The target was the Activator of Hsp90 ATPase homologue 1/2-like C-terminal domain-containing protein from Comamonadaceae.

Target sequence: MTSNTPEFALSLERRLAVPRAAVWRCWTEPALLCQWFCPKPWGVSHADIELHAGGRFFTHMVGPNGEQMPNAGVFLQVEPGRKLVFTDAFVSAWVPSGKAFMVGEITLADAPGGGTHYLARALHWSEADMQQHEAMGFHEGWAAATRQLEELAATL

Starting minibinder sequence: LRGRRRLLSPEEAHALLVEAVESGDAEALREVREYNREQRERLARIDPDAAAEFVAYFFAVAMRGLR

Here is the predicted structure of the unmutated complex.
């Protein structure tokens, strides 16, 4: 047995002061996901979410200067209320995108007192891709998005 | 890179990062990473709205799967 630790991963771990079910709704309902997914001043104009392995995970990201960045991907694993795994390696199941960069893994658990233990990971195919993602500000960007997620979940 | 004191746009900072990655030069990549980190810290102090735009731009670029 060589290593069983995921190589080339970046992570963000938080305790969110909101119920797990609210966090799940924010991730899985397109109208909610559009409100938090991109750190401001970027946003999502629409999203397509099909909650099953091979289901579409699409977001149309828009910037403050008219930038448009459609992001197509698929879910690899959906464990209701607890786990989402998705990737940009496919535009639909199972059509390769040609632009594979990461696998996203979101894990939710109940925390004492009614909050959520939230673990978000980005897994990369190479050290170079991981280092590039970190240099692009993974920690700042995912933290900003998670803060927006928590704020939205608190309104539900 | 340390000789640059002007603020870069997100697009300029991204182009430098791509160039460093494509070079395969670990020191060049380290220097660009440090420069970008220093610029983000400076922007947070002097223009928080520009700092937020910088962070959001790179989030979107990364979600598109750029290398």
């Amino acid at each position: 047995m060589t290593s069983n630790t995921p190589e080339f991963a970046l992570s963000l771990e938080r305790r969110l002061a909101v119920p797990r079910a609210a966090v799940w709704r924010c991730w899985t309902e397109p109208a909610l996901l559009c409100q938090w997914f991109c750190p401001k001043p970027w946003g999502v104009s629409h999203a397509d979410i099909e909650l099953h392995a091979g289901g579409r995970f699409f977001t149309h990201m828009v910037g403050p200067n008219g930038e448009q960045m459609p992001n197509a991907g698929v879910f690899l694993q959906v464990e209701p209320g607890r786990k989402l795994v998705f990737t940009d390696a496919f535009v639909s199941a199972w059509v390769p995108s040609g632009k594979a960069f990461m696998v996203g893994e979101i894990t939710l658990a109940d925390a004492p007192g009614g909050g959520t233990h939230y673990l978000a990971r980005a897994l990369h195919w190479s050290e170079a891709d991981m280092q590039q993602h970190e240099a692009m500000g993974f920690h700042e960007g995912w933290a900003a998005a998670t803060r927006q997620l928590e704020e939205l979940a608190a309104t539900l | 890179l340390r000789g640059r004191r002007r603020l870069l746009s997100p697009e300029e900072a991204h182009a430098l990062l791509v160039e460093a990655v494509e070079s395969g030069d670990a020191e060049a990549l380290r220097e660009v990473r440090e420069y970008n980190r220093e610029q983000r810290e400076r922007l947070a102090r002097i223009d928080p709205d520009a700092a937020a735009e910088f962070v959001a731009y790179f989030f979107a670029v990364a979600m598109r799967g750029l290398r």

All structures and binding effects here are model predictions, so experiments might show something different.

## Trial 1: position 56

The first mutation was alanine 56 to tyrosine, in the binder's third helix, where the alanine's methyl group rested against target Pro39 and Trp42. Predicted binding was greatly reduced, and the parent sequence was kept. The model could not place the variant reliably, probably because an aromatic ring needed more room than this spot offered.

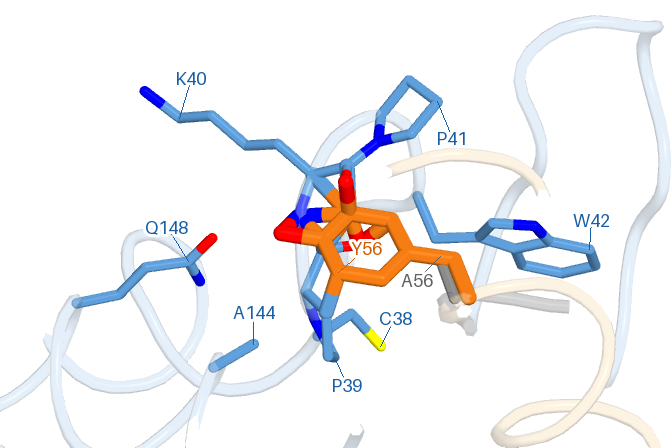
Alanine 56 to tyrosine, with the old side chain in gray, the new one in orange and target residues, including Pro39, Pro41 and Trp42, in blue. Dashes in these pictures mark polar contacts in a single prediction; a bond that most other predictions lack is treated as absent in the text.

## Trial 2: position 59

Mutating phenylalanine 59 to leucine replaced a ring that lay among target Phe37, Cys38, Pro39, Gly141 and Trp142. The change was computed to be highly unfavorable. No dependable complex emerged. Leucine is also hydrophobic, so the ring's size and flat shape probably mattered here.

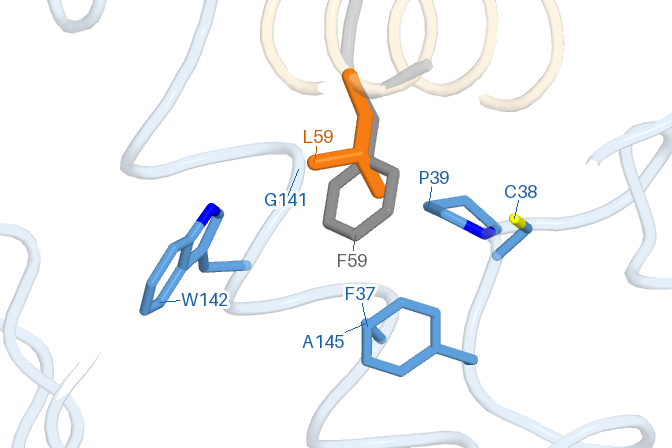
Phenylalanine 59 to leucine, beside target Phe37, Pro39 and Trp142.

## Trial 3: position 57

This trial changed tyrosine 57 to glutamate, at a side chain that only grazed target Trp42. By the model, the variant was much less likely to bind, and its position on the target was uncertain. So light a contact hardly explained the loss, although a charge may have been costly beside the tryptophan.

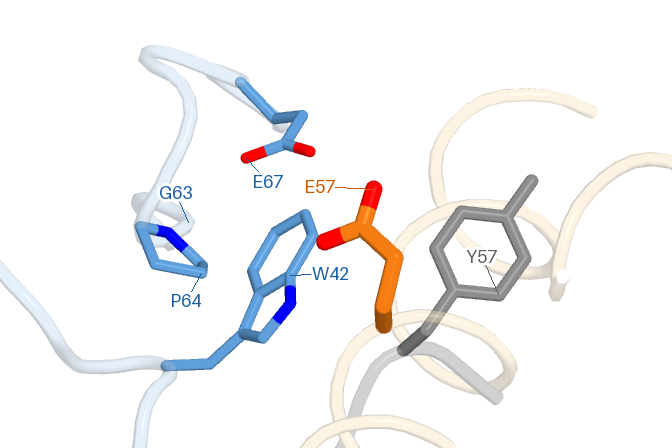
Tyrosine 57 to glutamate, overlaid on the parent's pose near target Trp42, Pro64 and Glu67.

## Trial 4: position 59

Phenylalanine 59 to serine put a small polar group in place of the ring nestled between target Phe37, Pro39 and Trp142. The result was far inferior by the score. The model found no convincing arrangement, plausibly because serine left this hydrophobic site mostly empty.

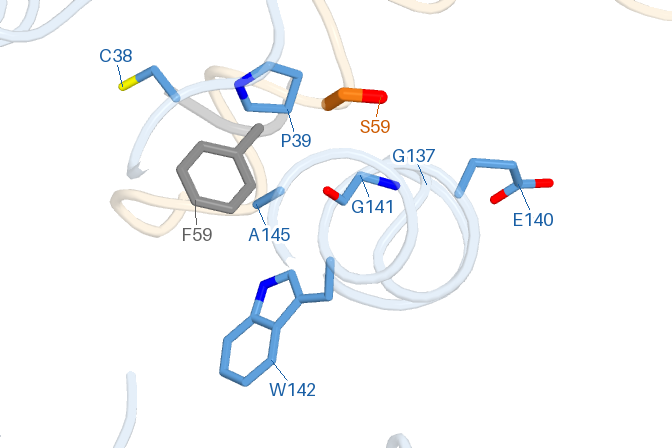
Phenylalanine 59 to serine, with target Pro39, Gly141 and Trp142.

## Trial 5: position 66

In the binder's terminal loop, leucine 66 to phenylalanine altered a residue that brushed target Phe101 and Gln132. Predicted binding was improved, and the variant became the parent sequence. The ring settled against target Phe101, Gln132 and Met136, while binder Arg33 gained a hydrogen bond to target Gln132. The larger side chain probably covered surface that leucine had only just reached.

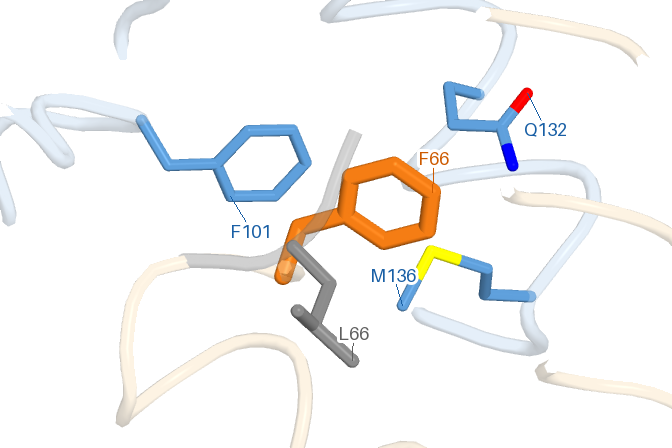
Leucine 66 to phenylalanine, among target Phe101, Gln132 and Met136.

## Trial 6: position 65

Next came glycine 65 to isoleucine, at a loop position in faint contact with target Asp88, Lys99 and Phe101. This was computed to be strongly unfavorable. Ile65 met target Met136 and binder Met63 reached target Phe101, but the hydrogen bonds from binder Arg33 to target Gln132 and from binder Glu53 to target Asn65 disappeared. Glycine permits close approaches and backbone angles that branched residues resist, so isoleucine may have shifted the binder.

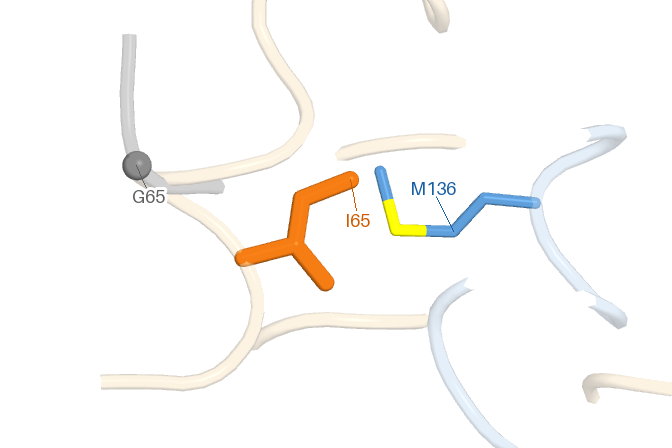
Glycine 65 to isoleucine near target Met136, with the old binder overlaid on the new pose.

## Trial 7: position 62

Alanine 62 to glutamate replaced a methyl group on the third helix that leaned on target His133. The variant was less likely to bind, by the model. Glu62 formed hydrogen bonds to target His133 and Trp142, but binder Glu53 lost its bond to target Asn65 and binder Leu17 left target Gln132. The new bonds may not have repaid the cost of stripping water from a carboxylate.

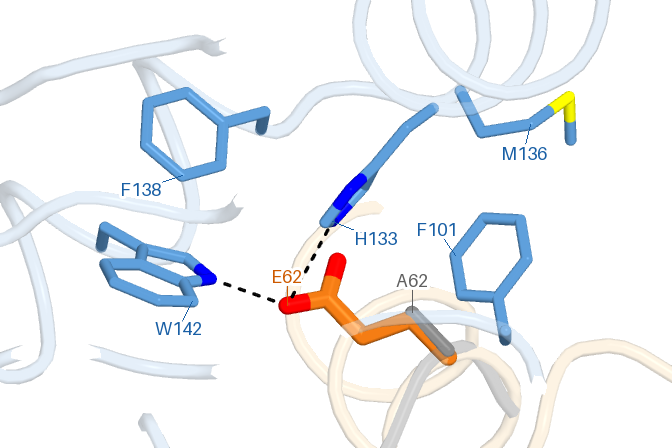
Alanine 62 to glutamate, with target His133, Met136 and Trp142.

## Trial 8: position 63

The mutation methionine 63 to tyrosine exchanged a flexible side chain lying against target Phe37, Met61 and Met102. Predicted binding was reduced. Tyr63 kept both target methionines but traded Phe37 for Asn71 and Phe101. Binder Ala60 also parted from target Met61, and binder Glu53 lost its hydrogen bond to target Asn65, suggesting that the rigid ring disturbed the helix's fit.

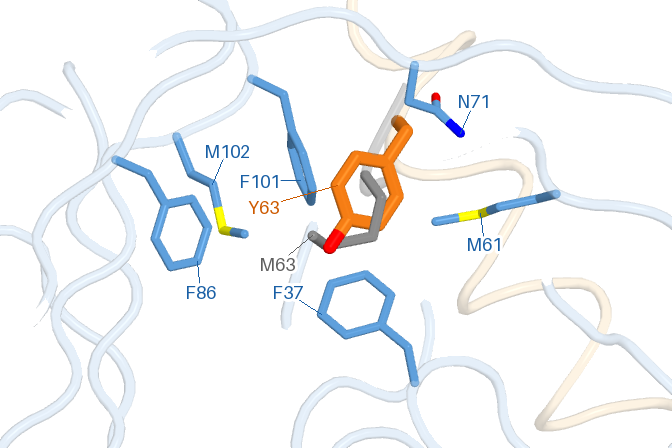
Methionine 63 to tyrosine, among target Phe37, Met61, Asn71, Phe101 and Met102.

## Trial 9: position 63

Methionine 63 to leucine altered the same contact with target Phe37, Met61 and Met102. This variant was superior by the score and became the parent sequence, carrying Phe66 with it. Leu63 retained all three partners, perhaps filling the site with less flexibility to lose on binding. Binder Glu53 also no longer sat near the like charge of target Glu67, which may have helped offset looser contact of binder Ala62 with target His133 and of binder Phe66 with target Phe101.

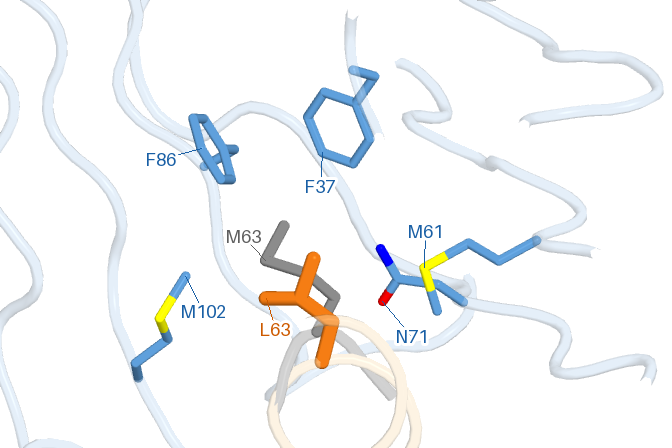
Methionine 63 to leucine, beside target Phe37, Met61 and Met102.

## Trial 10: position 62

Alanine 62 to glutamine lengthened a residue that now only skimmed target Phe101, His133 and Met136. Predicted binding was sharply reduced. Gln62 pressed on target Phe101, while binder Leu63 lost target Phe37 and binder Arg33 lost its hydrogen bond to target Gln132. Since glutamine is neutral, size or polarity seemed a better explanation at this position than charge alone.

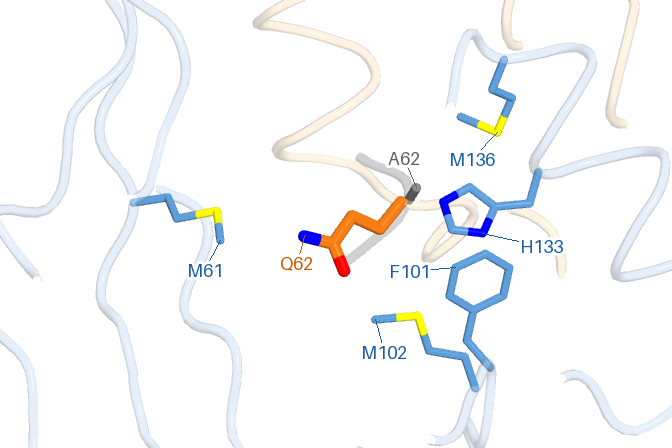
Alanine 62 to glutamine, with target Phe101, His133 and Met136.

## Trial 11: position 33

On the binder's second helix, arginine 33 to phenylalanine replaced a residue that hydrogen-bonded to target Gln132 and lay against Ala135. By the model, binding became far less likely, and no reliable complex was obtained. A phenyl ring cannot make that hydrogen bond and probably suited this partly polar surface poorly.

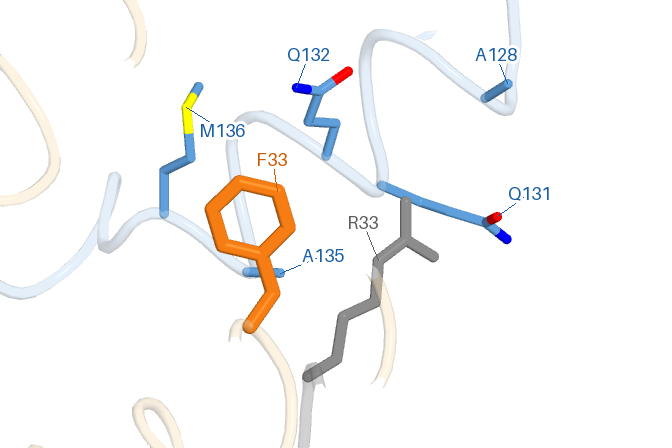
Arginine 33 to phenylalanine, near target Gln131, Gln132 and Ala135.

## Trial 12: position 57

Tyrosine 57 to glutamate was tried again, now in the parent sequence containing Leu63 and Phe66, where the tyrosine rested more fully on target Trp42. It was computed to be very unfavorable, again leaving the binder's placement unresolved. Loss of aromatic cover for the tryptophan, or repulsion from nearby target Glu67, could have contributed both times.

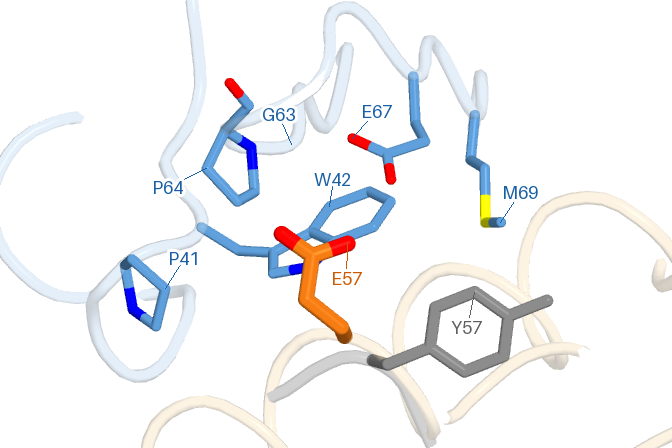
Tyrosine 57 to glutamate, overlaid on the parent's pose beside target Trp42, Glu67 and Met69.

## Trial 13: position 66

Phenylalanine 66 to tyrosine added a hydroxyl to the ring touching target Gln132 and Met136. The variant was inferior by the score. Tyr66 kept both partners and binder Ala62 gained contact with target Met136, so the contacts did not explain the result. The hydroxyl may have been partly shielded from water.

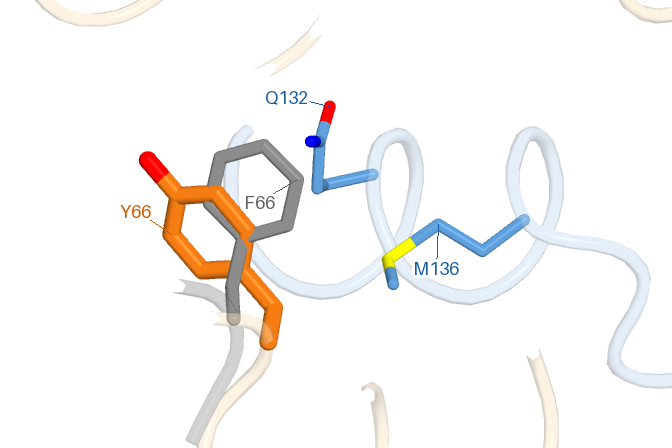
Phenylalanine 66 to tyrosine, with target Gln132 and Met136.

## Trial 14: position 58

Phenylalanine 58 to valine changed a third-helix residue that sat against target Met136. Predicted binding was greatly reduced. The model could not settle on a bound arrangement. Valine is shorter and less suited to helices, so it may have both uncovered the methionine and weakened the binder's helix.

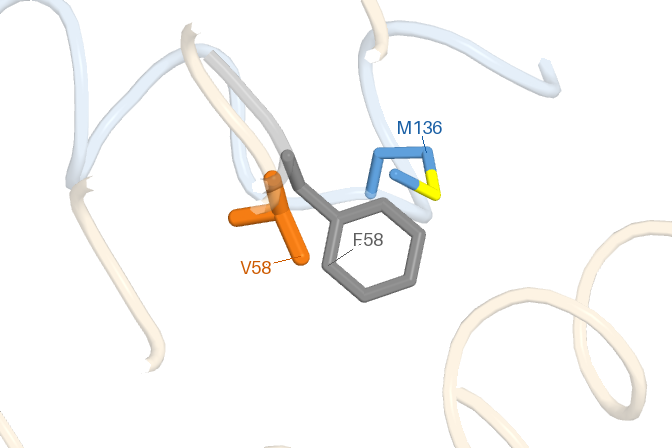
Phenylalanine 58 to valine, beside target Met136.

## Trial 15: position 59

Phenylalanine 59 to isoleucine returned to the site formed by target Phe37, Cys38, Pro39, Gly141 and Trp142. The variant was much less likely to bind, by the model, and had no trustworthy placement. Together with leucine and serine, this pointed to a need for a large aromatic side chain.

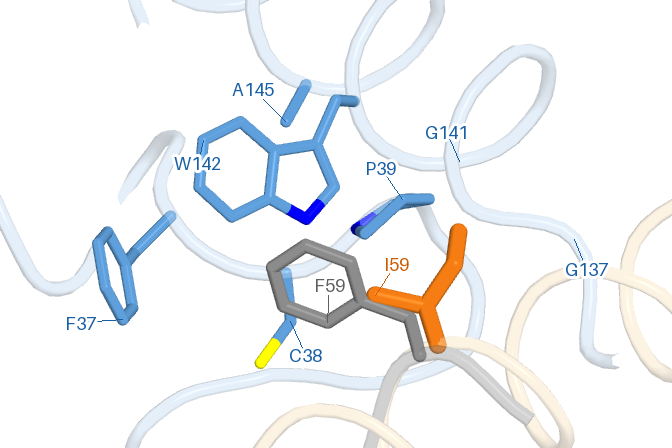
Phenylalanine 59 to isoleucine, among target Phe37, Pro39 and Trp142.

## Trial 16: position 51

Alanine 51 to tyrosine enlarged a third-helix residue that had no consistent contact with the target. The mutation was computed to be favorable and joined Leu63 and Phe66 in the parent sequence. Tyr51 made only glancing contact with target Glu140, too little to explain the gain clearly. An effect on the binder's own fold was possible.

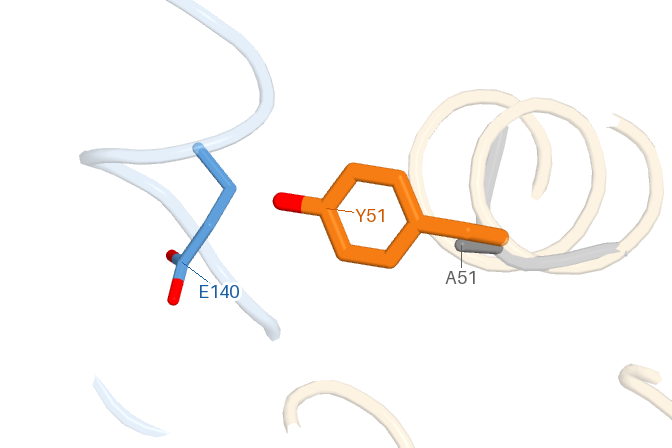
Alanine 51 to tyrosine, near target Glu140.

## Trial 17: position 62

Alanine 62 to serine added a hydroxyl where the methyl group lightly met target Phe101, His133 and Met136. By the score, the variant was inferior. Ser62 lay against target His133 and binder Phe66 regained target Phe101, but binder Arg33 lost its hydrogen bond to target Gln132. All three polar replacements had fared worse than alanine, suggesting a preference for a small nonpolar group.

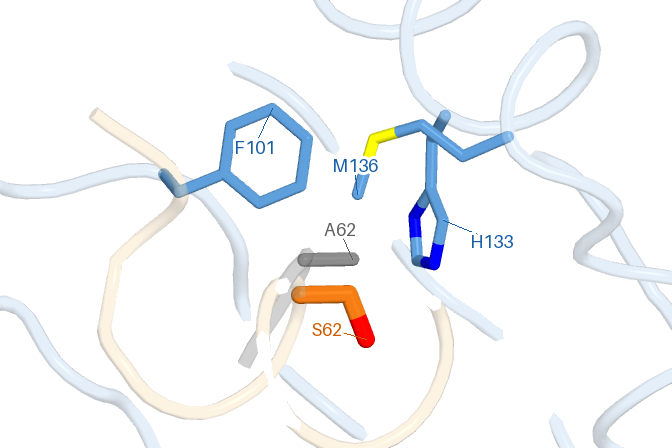
Alanine 62 to serine, beside target Phe101, His133 and Met136.

## Trial 18: position 40

Arginine 40 to leucine replaced a second-helix residue that formed a salt bridge with target Glu140 and a hydrogen bond to the backbone of target Ala135. Predicted binding was reduced. Leu40 scarcely reached target Ala135, Gly137 and Glu140, and binder Arg33 lost its bond to target Gln132. New contacts from binder Leu17 and Asn36 to target Met136 apparently could not replace the polar links.

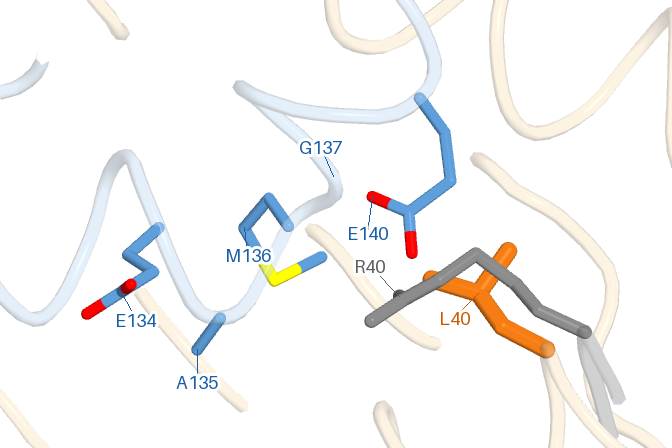
Arginine 40 to leucine, with target Ala135, Gly137 and Glu140.

## Trial 19: position 56

Alanine 56 to leucine changed the methyl group tucked against target Pro39 and Trp42. This was computed to be strongly unfavorable, and the parent sequence stood. As with tyrosine, the binder could not be placed with confidence. Leucine is nonpolar and forms helices readily, which made crowding the likeliest cause.

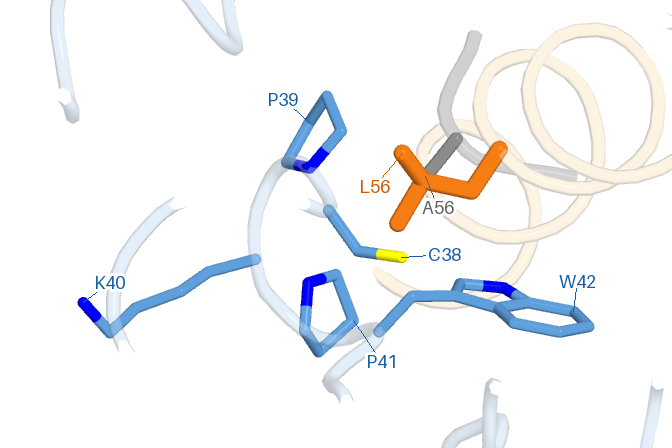
Alanine 56 to leucine, near target Pro39, Pro41 and Trp42.

## The resulting design

The best design combined leucine 66 to phenylalanine, methionine 63 to leucine and alanine 51 to tyrosine. Its predicted binding was greatly improved over the start, and its interface was modelled with confidence.

Final sequence: LRGRRRLLSPEEAHALLVEAVESGDAEALREVREYNREQRERLARIDPDAYAEFVAYFFAVALRGFR

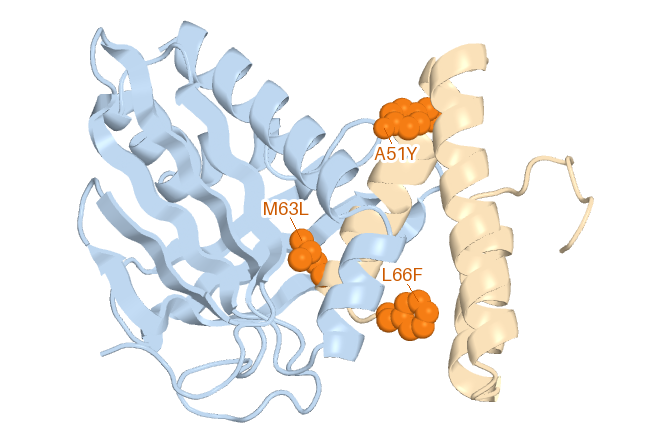
The whole final complex, with the target in pale blue, the binder in pale orange and the side chains that differ from the start as orange spheres.

## What this target wants from a binder

The predictions favored a closely fitted hydrophobic face on the binder's third helix. Aromatic rings suited position 59, against target Phe37, Pro39 and Trp142; position 58, against target Met136; and position 57, beside target Trp42. Leucine was preferred at 63, among target Phe37, Met61 and Met102, and phenylalanine at loop position 66, over target Gln132 and Met136. Tyrosine at 51 helped for reasons that remained unclear.

Between these larger groups, the model preferred alanine at binder positions 56 and 62 and glycine at 65. On the second helix, it favored Arg33 and Arg40 as polar partners for target Gln132, Glu140 and the Ala135 backbone.

The predictions argued against enlarging the small residues, replacing the rings at 57 to 59 with nonaromatic side chains, putting tyrosine at 63 or 66, or exchanging either arginine for a hydrophobic residue. They also disfavored polar groups at 62, even one that made new hydrogen bonds.